# Mutating an antibody Fv against Aminomonas paucivorans acylphosphatase

The binder, an antibody Fv, covered a glycine-containing loop on Aminomonas paucivorans acylphosphatase, along with the start of the following helix, nearby strands and a tryptophan-bearing loop. All structures and outcomes here were computed, and none was checked experimentally.

Target: MDRKRPEPQLLCRRFLVEGRVQGVGFRRAGAEMARGLGLDGWIRNRGDRVEVLVQGAPEAVGAFARWLAQGPPWARVGCVKTWEEHPVPSGFCILPSVEEEDG

Starting Fv: VH: EVQLVESGGGLVQPDGSLRLSCAVSGYSVLEGYYWNWIRQTPGKGLEWVASVDIEGDKSYNPSVKGRITISRDGSKNTFYLQMNSLRAEDTAVYYCAKASPIDDSFSTDVWGQGTLVTVSS VL: DIQLTQSPSSLSASVGDRVTITCRASKSLKLKETNILNWYQQKPGRAPKLLIYAASKLQSGVPSRFSGSGSGTDFTLTISSLQPEDFATYYCQQILNRRVTFGQGTKVEIK

Folding the sequences together gives this model.
Amino acid sequence: MDRKRPEPQLLCRRFLVEGRVQGVGFRRAGAEMARGLGLDGWIRNRGDRVEVLVQGAPEAVGAFARWLAQGPPWARVGCVKTWEEHPVPSGFCILPSVEEEDG
Amino acid sequence: EVQLVESGGGLVQPDGSLRLSCAVSGYSVLEGYYWNWIRQTPGKGLEWVASVDIEGDKSYNPSVKGRITISRDGSKNTFYLQMNSLRAEDTAVYYCAKASPIDDSFSTDVWGQGTLVTVSS
Amino acid sequence: DIQLTQSPSSLSASVGDRVTITCRASKSLKLKETNILNWYQQKPGRAPKLLIYAASKLQSGVPSRFSGSGSGTDFTLTISSLQPEDFATYYCQQILNRRVTFGQGTKVEIK
Repeated sequence: MDRKRPEPQLLCRRFLVEGRVQGVGFRRAGAEMARGLGLDGWIRNRGDRVEVLVQGAPEAVGAFARWLAQGPPWARVGCVKTWEEHPVPSGFCILPSVEEEDG
Repeated sequence: EVQLVESGGGLVQPDGSLRLSCAVSGYSVLEGYYWNWIRQTPGKGLEWVASVDIEGDKSYNPSVKGRITISRDGSKNTFYLQMNSLRAEDTAVYYCAKASPIDDSFSTDVWGQGTLVTVSS
Repeated sequence: DIQLTQSPSSLSASVGDRVTITCRASKSLKLKETNILNWYQQKPGRAPKLLIYAASKLQSGVPSRFSGSGSGTDFTLTISSLQPEDFATYYCQQILNRRVTFGQGTKVEIK
């Protein structure tokens, strides 16, 4: 019996990116990177941070995460928080900005 | 050479409205990292008023919240400051300016010559 | 909201003097290894002109008698030998996280 080719394992992760990450072209660059890696998801501003969700092959998600640590040339990334998420529809888009919840 | 030219200043009555324009030449208004309005009143220093960034996001000084709107128009290569409900304290010279990345920083490296807005009593 | 406080508010000096102006930020302006602090010169009736960026780097075309130093919250603009064309008002500026702030200015006058 032929072994079925393993079905690709999808990983879906959300990231909150802190630092000088707004007004430096981060969302455009992130969308380009995600699309170039074949990832689904979205990117947006949340308060003073960049929030991004990507879904795809684990190695592509890993490559995206490594890129997030640097961002585009004029970004200065500090802390990146991340966690797993439930699967999302295909396609990658930039979403409208949202506000942070105040403490 | 990037050049910025303000227009639309003048005399206006209190509670009136005025739209300032900043015509940009030598650079696309849609590709600038930060387009700023900065004002200067007699007896005060420079005060940042508003910005629009490369992604179209807008930021405002709290002192003008709700009365002032920044915008940009790629087809005219111009950005604007719409000022409503004008008060005497809005009397100032208004500069438009471009802030750009340089090395690992940002600086406001191109300025217009300024346009005077006078709010008469 | 980052406040910038300059000192002194004004000073009188003679041609040839060494002039020092300070700028203190209410929060650190250091982002990784770069301090996001600029210095501007403004002469009456003219727009400001960039002198120093990233706290210590000289803008192209600015004379080498101008220098900037400092890190974190405390910054200094120095003019090593004041020239007649240096009588002006000087401003520090931060542009961290899209919210721009200027110091209140330091006027340098002829003694």

Numbering is sequential along each chain. Binder residues are marked heavy-chain or light-chain, and unmarked residues are the target's. Each trial was compared with the reference, the best design up to that point.

## Trial 1: heavy-chain I54V

Heavy-chain Ile54, in CDR-H2, grazed Gly23, Gly25 and Arg28. The I54V form was predicted to perform worse than the reference and was dropped. It could not be placed reliably on the target. Valine is just one carbon shorter, and such faint contacts did not explain the loss.

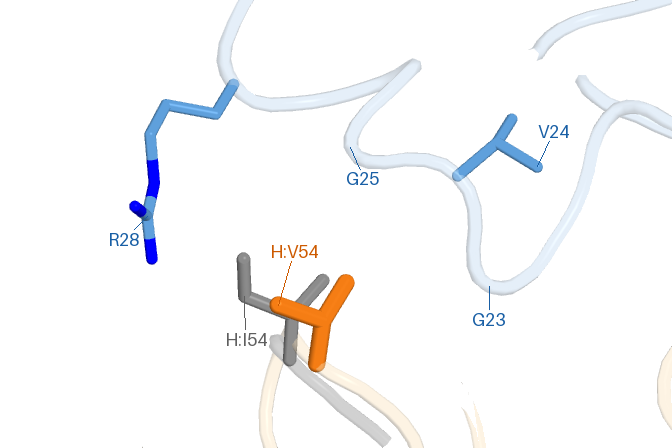
Heavy-chain I54V near Gly23, Val24, Gly25 and Arg28, with the old side chain gray, the new one orange and target residues blue. In every panel, a dashed line is a polar contact in that particular model; a bond that most other predictions lack is treated as absent in the text.

## Trial 2: heavy-chain Y33F and F106N, light-chain R98H

Heavy-chain Tyr33 lay against Val24 and Trp74, heavy-chain Phe106 against Arg20 and Val24, and light-chain Arg98 hydrogen-bonded to Gln22. The variant's predicted binding was judged worse, and it was discarded. Its placement was uncertain. Polar asparagine may have covered Val24 poorly, but no mutation was isolated.

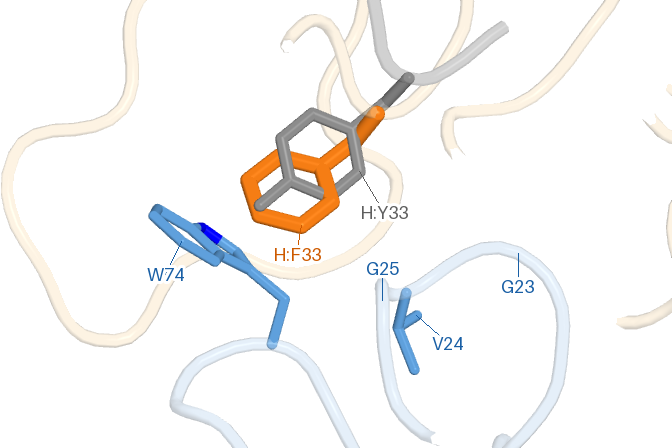
Heavy-chain Y33F near Gly23, Val24, Gly25 and Trp74.

## Trial 3: heavy-chain E55S and P101S, light-chain K32E

Heavy-chain Glu55 formed a salt bridge with Arg27 and hydrogen-bonded to the backbone of Arg27 and Arg28. Heavy-chain Pro101 rested on Trp74, and light-chain Lys32 bonded to the Val77 backbone. With these mutations, the modelled binder held the target about as firmly, so the reference stayed.

The Fv sat differently, however. Heavy-chain Ser55 met Trp42 and Arg44, heavy-chain Ser101 brushed Cys93, and light-chain Glu32 paired with Arg27. The tie therefore did not show that the original contacts were dispensable.

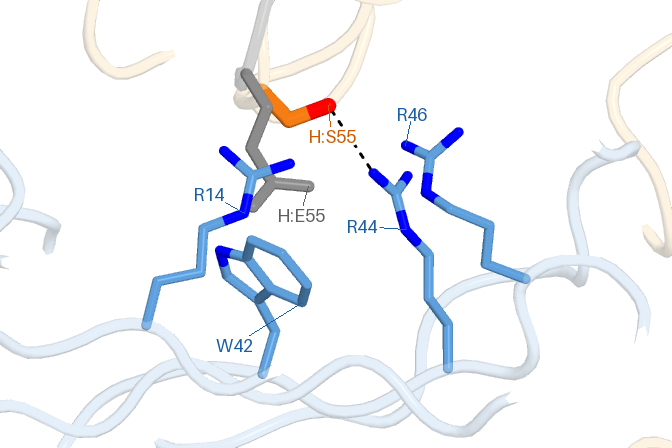
Heavy-chain E55S near Arg14, Trp42, Arg44 and Arg46, with the old binder laid onto the new pose.

## Trial 4: heavy-chain Y33A and F106M, light-chain L31R

Heavy-chain Tyr33 and Phe106 flanked Val24, while light-chain Leu31 leaned on Arg20 and Arg76. All told, the variant was predicted to bind more weakly and was set aside. No dependable arrangement emerged. Either losing both aromatic rings or putting an arginine beside target arginines could have contributed.

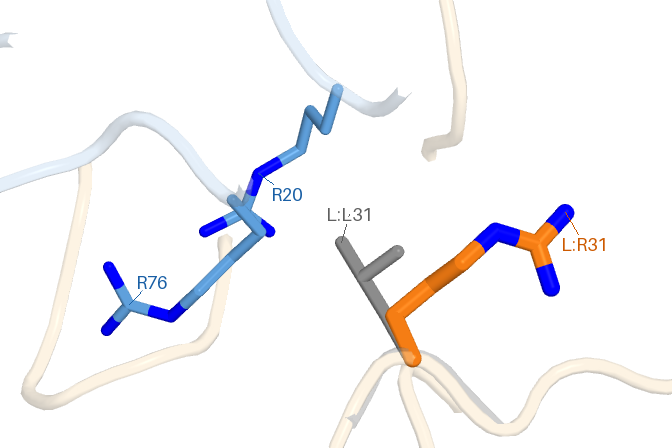
Light-chain L31R near Arg20 and Arg76, with the variant laid onto the earlier pose.

## Trial 5: heavy-chain P101G

The ring of heavy-chain Pro101, in CDR-H3, lay against Trp74. P101G was expected to lower affinity and was not kept. The complex could not be modelled with confidence. Glycine removes that nonpolar surface and frees the backbone, and either change might have mattered.

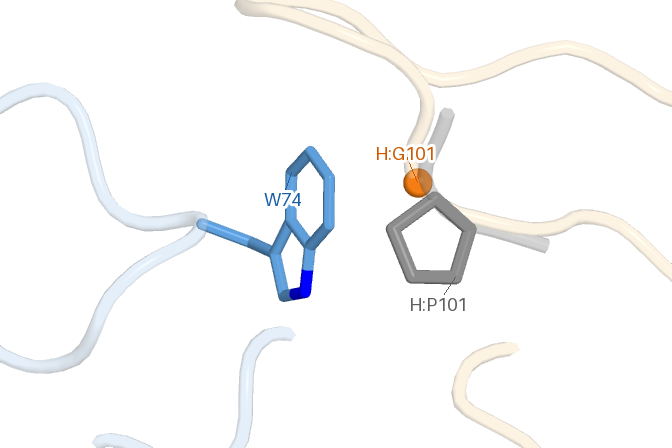
Heavy-chain P101G beside Trp74.

## Trial 6: light-chain L31Y

Light-chain Leu31, in CDR-L1, contacted Arg20 and Arg76. The L31Y form was predicted to outperform the reference and replaced it.

The tyrosine settled against Gly19. In CDR-L3, light-chain Leu96 gained contact with Arg20, and light-chain Asn97 bonded to the Gln22 backbone. Glycine leaves a strand's backbone exposed, which probably suited a flat ring.

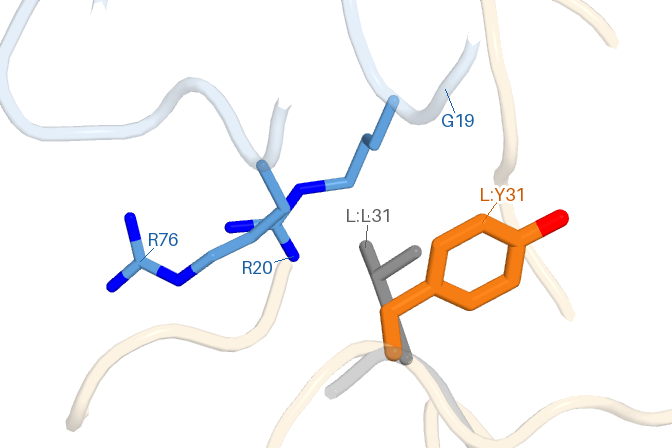
Light-chain L31Y near Gly19, Arg20 and Arg76.

## Trial 7: heavy-chain I54W and P101A, light-chain L96A

Heavy-chain Ile54 skimmed Gly25 and Arg28, heavy-chain Pro101 met Trp74, and light-chain Leu96 met Arg20. Predicted binding was judged far worse, and the variant was dropped. It had no trustworthy placement. Tryptophan may have crowded the loop, or the alanines may have given up useful packing.

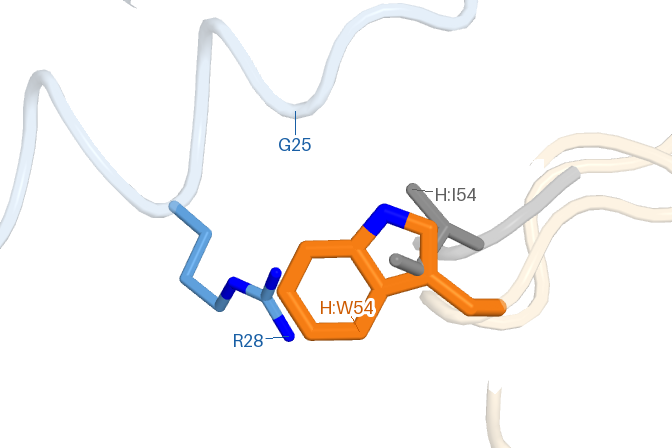
Heavy-chain I54W near Gly25 and Arg28, with the variant laid onto the earlier pose.

## Trial 8: heavy-chain Y33R, light-chain Y31K and I36M

Heavy-chain Tyr33 covered Val24 and Trp74, light-chain Tyr31 covered Gly19, and light-chain Ile36 just reached Arg20. With these mutations, the binder was predicted to hold the target far less firmly, and none was kept. Its position was unresolved. Adding positive charge opposite an arginine-rich surface was a plausible cause.

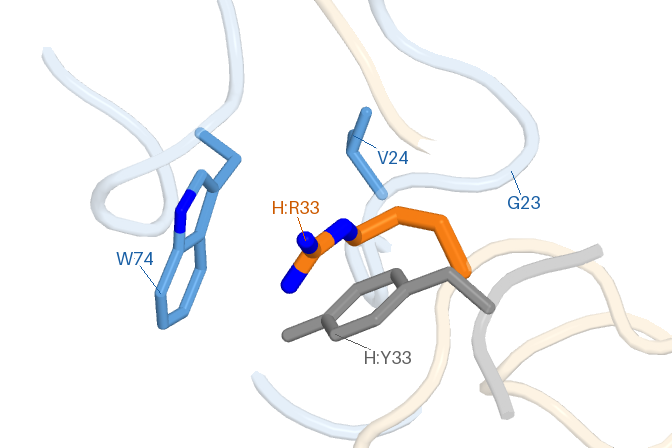
Heavy-chain Y33R near Gly23, Val24 and Trp74.

## Trial 9: heavy-chain P101G, light-chain R98K

Heavy-chain Pro101 contacted Trp74, and light-chain Arg98 hydrogen-bonded to Gln22. All told, the variant bound more weakly in the prediction and was discarded. No reliable complex was obtained. P101G had already done poorly alone, so the lysine was not necessarily responsible.

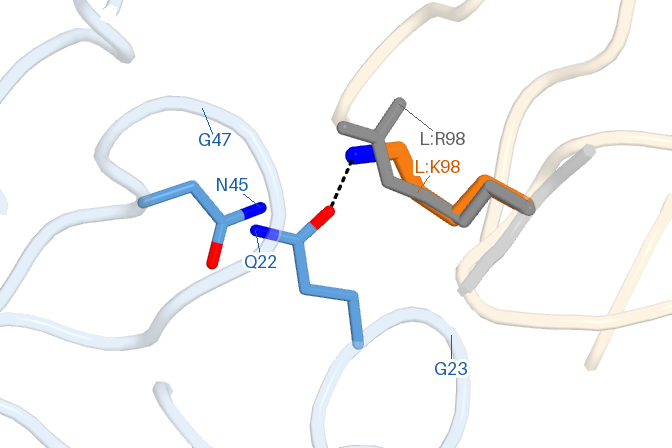
Light-chain R98K near Gln22, Gly23, Asn45 and Gly47.

## Trial 10: light-chain I95E

Light-chain Ile95, in CDR-L3, had no consistent contact with the target. I95E was expected to lower affinity sharply and was not adopted. The Fv could not be positioned with confidence. Contacts offered no explanation, though an effect on loop shape was possible.

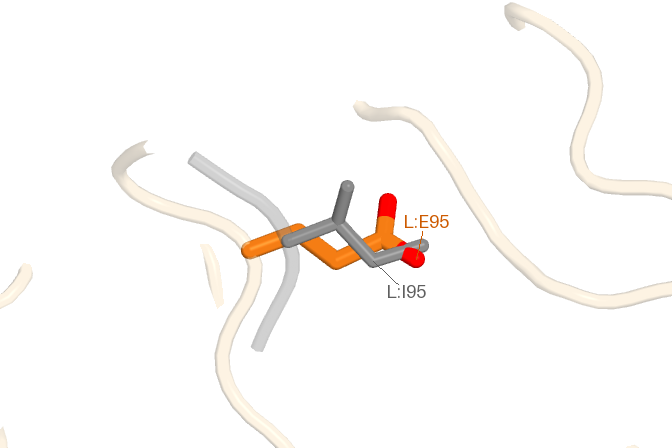
Light-chain I95E laid onto the earlier pose, with no target residue close enough to draw.

## Trial 11: heavy-chain D53E

Heavy-chain Asp53, in CDR-H2, sat against Gly23. The D53E form was predicted to perform better and became the reference.

The glutamate itself only grazed Gly23. Elsewhere, heavy-chain Glu31 gained a salt bridge with Arg28, and light-chain Tyr31 contacted Arg20 and bonded to its backbone. Heavy-chain Tyr34 lost its bond to the Gln22 backbone, and heavy-chain Phe106 left Arg20 and Trp74. The benefit seemed indirect, perhaps from a small shift across the interface.

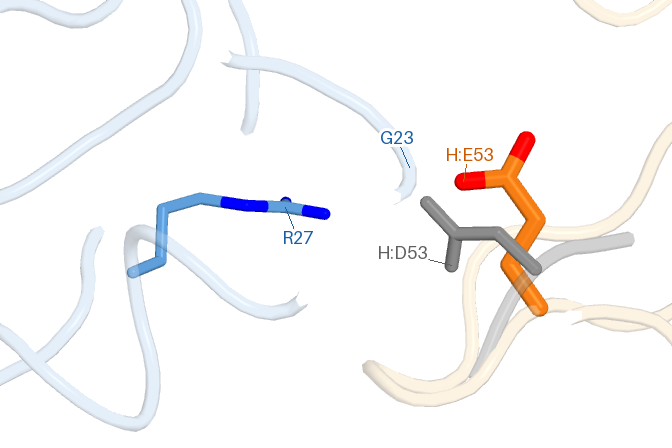
Heavy-chain D53E near Gly23 and Arg27.

## Trial 12: heavy-chain Y33S, light-chain K32L

Heavy-chain Tyr33 still lay on Val24 and Trp74, while light-chain Lys32 brushed Arg76. Predicted binding was judged better, and both mutations were carried forward.

Heavy-chain Ser33 hydrogen-bonded to the Gly23 backbone, and light-chain Leu32 covered Gly19. Heavy-chain Glu53 now paired with Arg27, and heavy-chain Ile54 met Gly23 and Val24, although heavy-chain Asp104 and light-chain Tyr31 lost bonds to Arg20. The small serine may have let CDR-H2 approach, and leucine removed a positive charge near Arg76. Neither was tested alone.

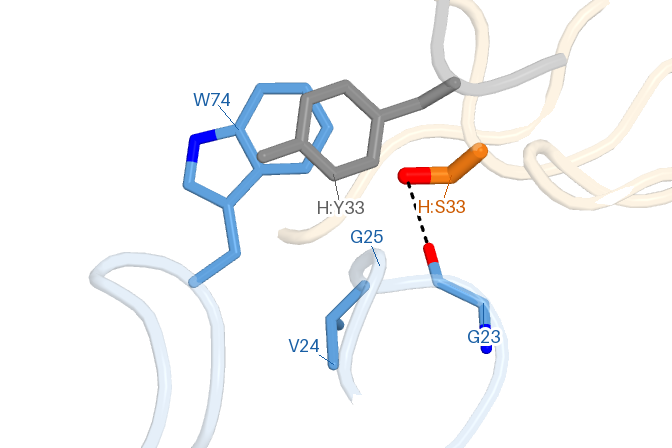
Heavy-chain Y33S near Gly23, Val24, Gly25 and Trp74.

## Trial 13: heavy-chain D104G, light-chain R98K

Heavy-chain Asp104 formed a salt bridge with Arg76. Light-chain Arg98 now bonded to the Gly47 backbone and paired with Glu99. With both mutations, the modelled binder held the target about as firmly, and the reference stood.

The heavy-chain Gly104 backbone bonded to Arg20 as heavy-chain Asp103 and Ser105 let go of it. Light-chain Lys98 only skimmed Gln22, Gly47 and Asp48. New hydrogen bonds from light-chain Leu32 and Thr34 to Arg76 may have offset the lost salt bridges.

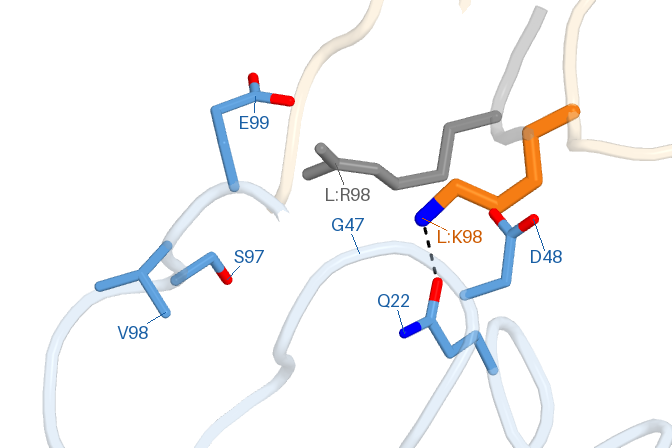
Light-chain R98K near Gln22, Gly47, Asp48 and Glu99.

## Trial 14: heavy-chain D104Y, light-chain Y31F

Heavy-chain Asp104 paired with Arg76, and light-chain Tyr31 lay on Gly19 and hydrogen-bonded to its backbone. All told, the variant was predicted to bind far more weakly and was dropped. Its docking was unreliable. Since glycine had been tolerated at heavy-chain 104, tyrosine's bulk there or the missing light-chain hydroxyl seemed likelier causes than the lost charge.

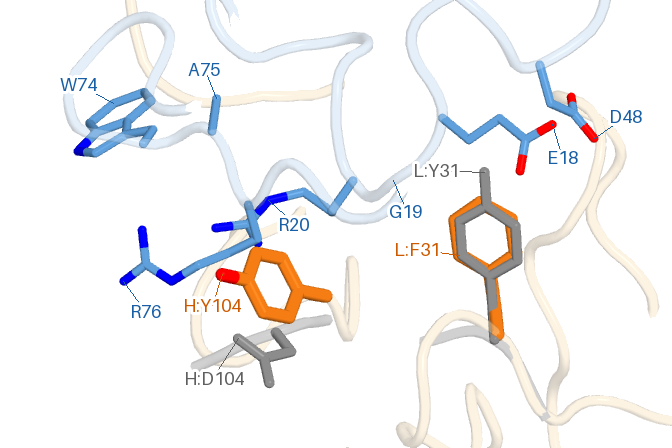
Heavy-chain D104Y and light-chain Y31F near Gly19, Arg20, Trp74 and Arg76, with the variant laid onto the earlier pose.

## Trial 15: heavy-chain D104G, light-chain I95E and R98K

Heavy-chain Asp104 paired with Arg76, light-chain Arg98 engaged Gly47 and Glu99, and light-chain Ile95 had no steady partner. These mutations were expected to raise affinity, and the variant became the reference.

The backbones of light-chain Glu95 and Leu96 bonded to Arg20, replacing those of heavy-chain Asp103 and Ser105. Light-chain Lys98 bonded to Gln22, while heavy-chain Gly104 made only faint contact. I95E alone separated this variant from trial 13, so it helped here despite hurting badly in trial 10. The intervening mutations may have let CDR-L3 take over Arg20.

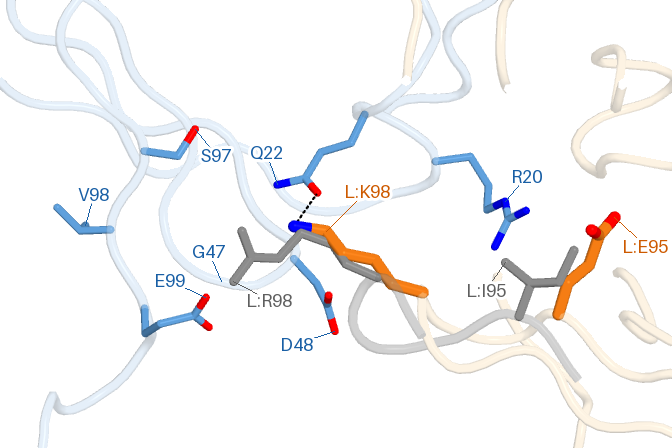
Light-chain R98K and I95E near Arg20, Gln22, Gly47 and Glu99.

## What the predictions favored

The best design came from trial 15, with a confidently modelled interface and far better predicted binding than the start. It carried heavy-chain Y33S, D53E and D104G, plus light-chain L31Y, K32L, I95E and R98K.

Final Fv: VH: EVQLVESGGGLVQPDGSLRLSCAVSGYSVLEGSYWNWIRQTPGKGLEWVASVEIEGDKSYNPSVKGRITISRDGSKNTFYLQMNSLRAEDTAVYYCAKASPIDGSFSTDVWGQGTLVTVSS VL: DIQLTQSPSSLSASVGDRVTITCRASKSLKYLETNILNWYQQKPGRAPKLLIYAASKLQSGVPSRFSGSGSGTDFTLTISSLQPEDFATYYCQQELNKRVTFGQGTKVEIK

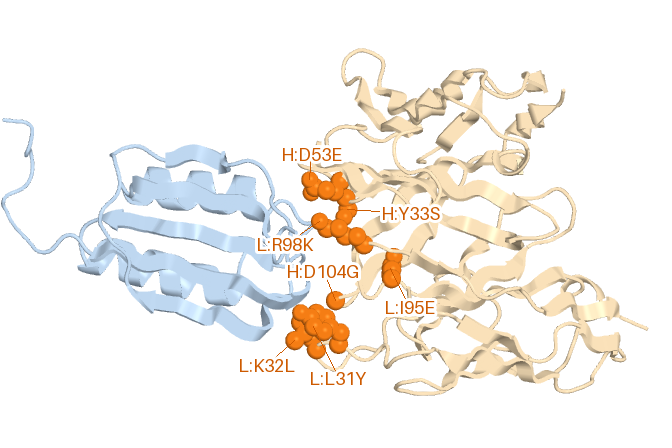
The final complex, with the target pale blue, the binder pale orange and side chains that differ from the start as orange spheres.

The predictions favored acidic side chains facing the helix: heavy-chain Glu53, Glu55 and Asp57 at Arg27, and heavy-chain Glu31 at Arg28. Heavy-chain Glu55 also bonded to the backbone at the helix's start, a natural site for a carboxylate. Arg20 and Arg76 were instead held by packing and hydrogen bonds, many from the binder's backbone, and Gln22 by light-chain Lys98.

Around Gly23, Val24 and Trp74, the favored arrangement was a small polar serine at heavy-chain 33 alongside heavy-chain Tyr34, Ile54, Pro101 and Phe106. Gly19 suited tyrosine and leucine at light-chain 31 and 32.

The predictions argued against shortening heavy-chain Ile54 or replacing heavy-chain Pro101 with glycine. Evidence from combined mutations also counted, less firmly, against added positive charge near the arginines and large rings at heavy-chain 54 or 104. Glutamate at light-chain 95 was favored only alongside the later mutations.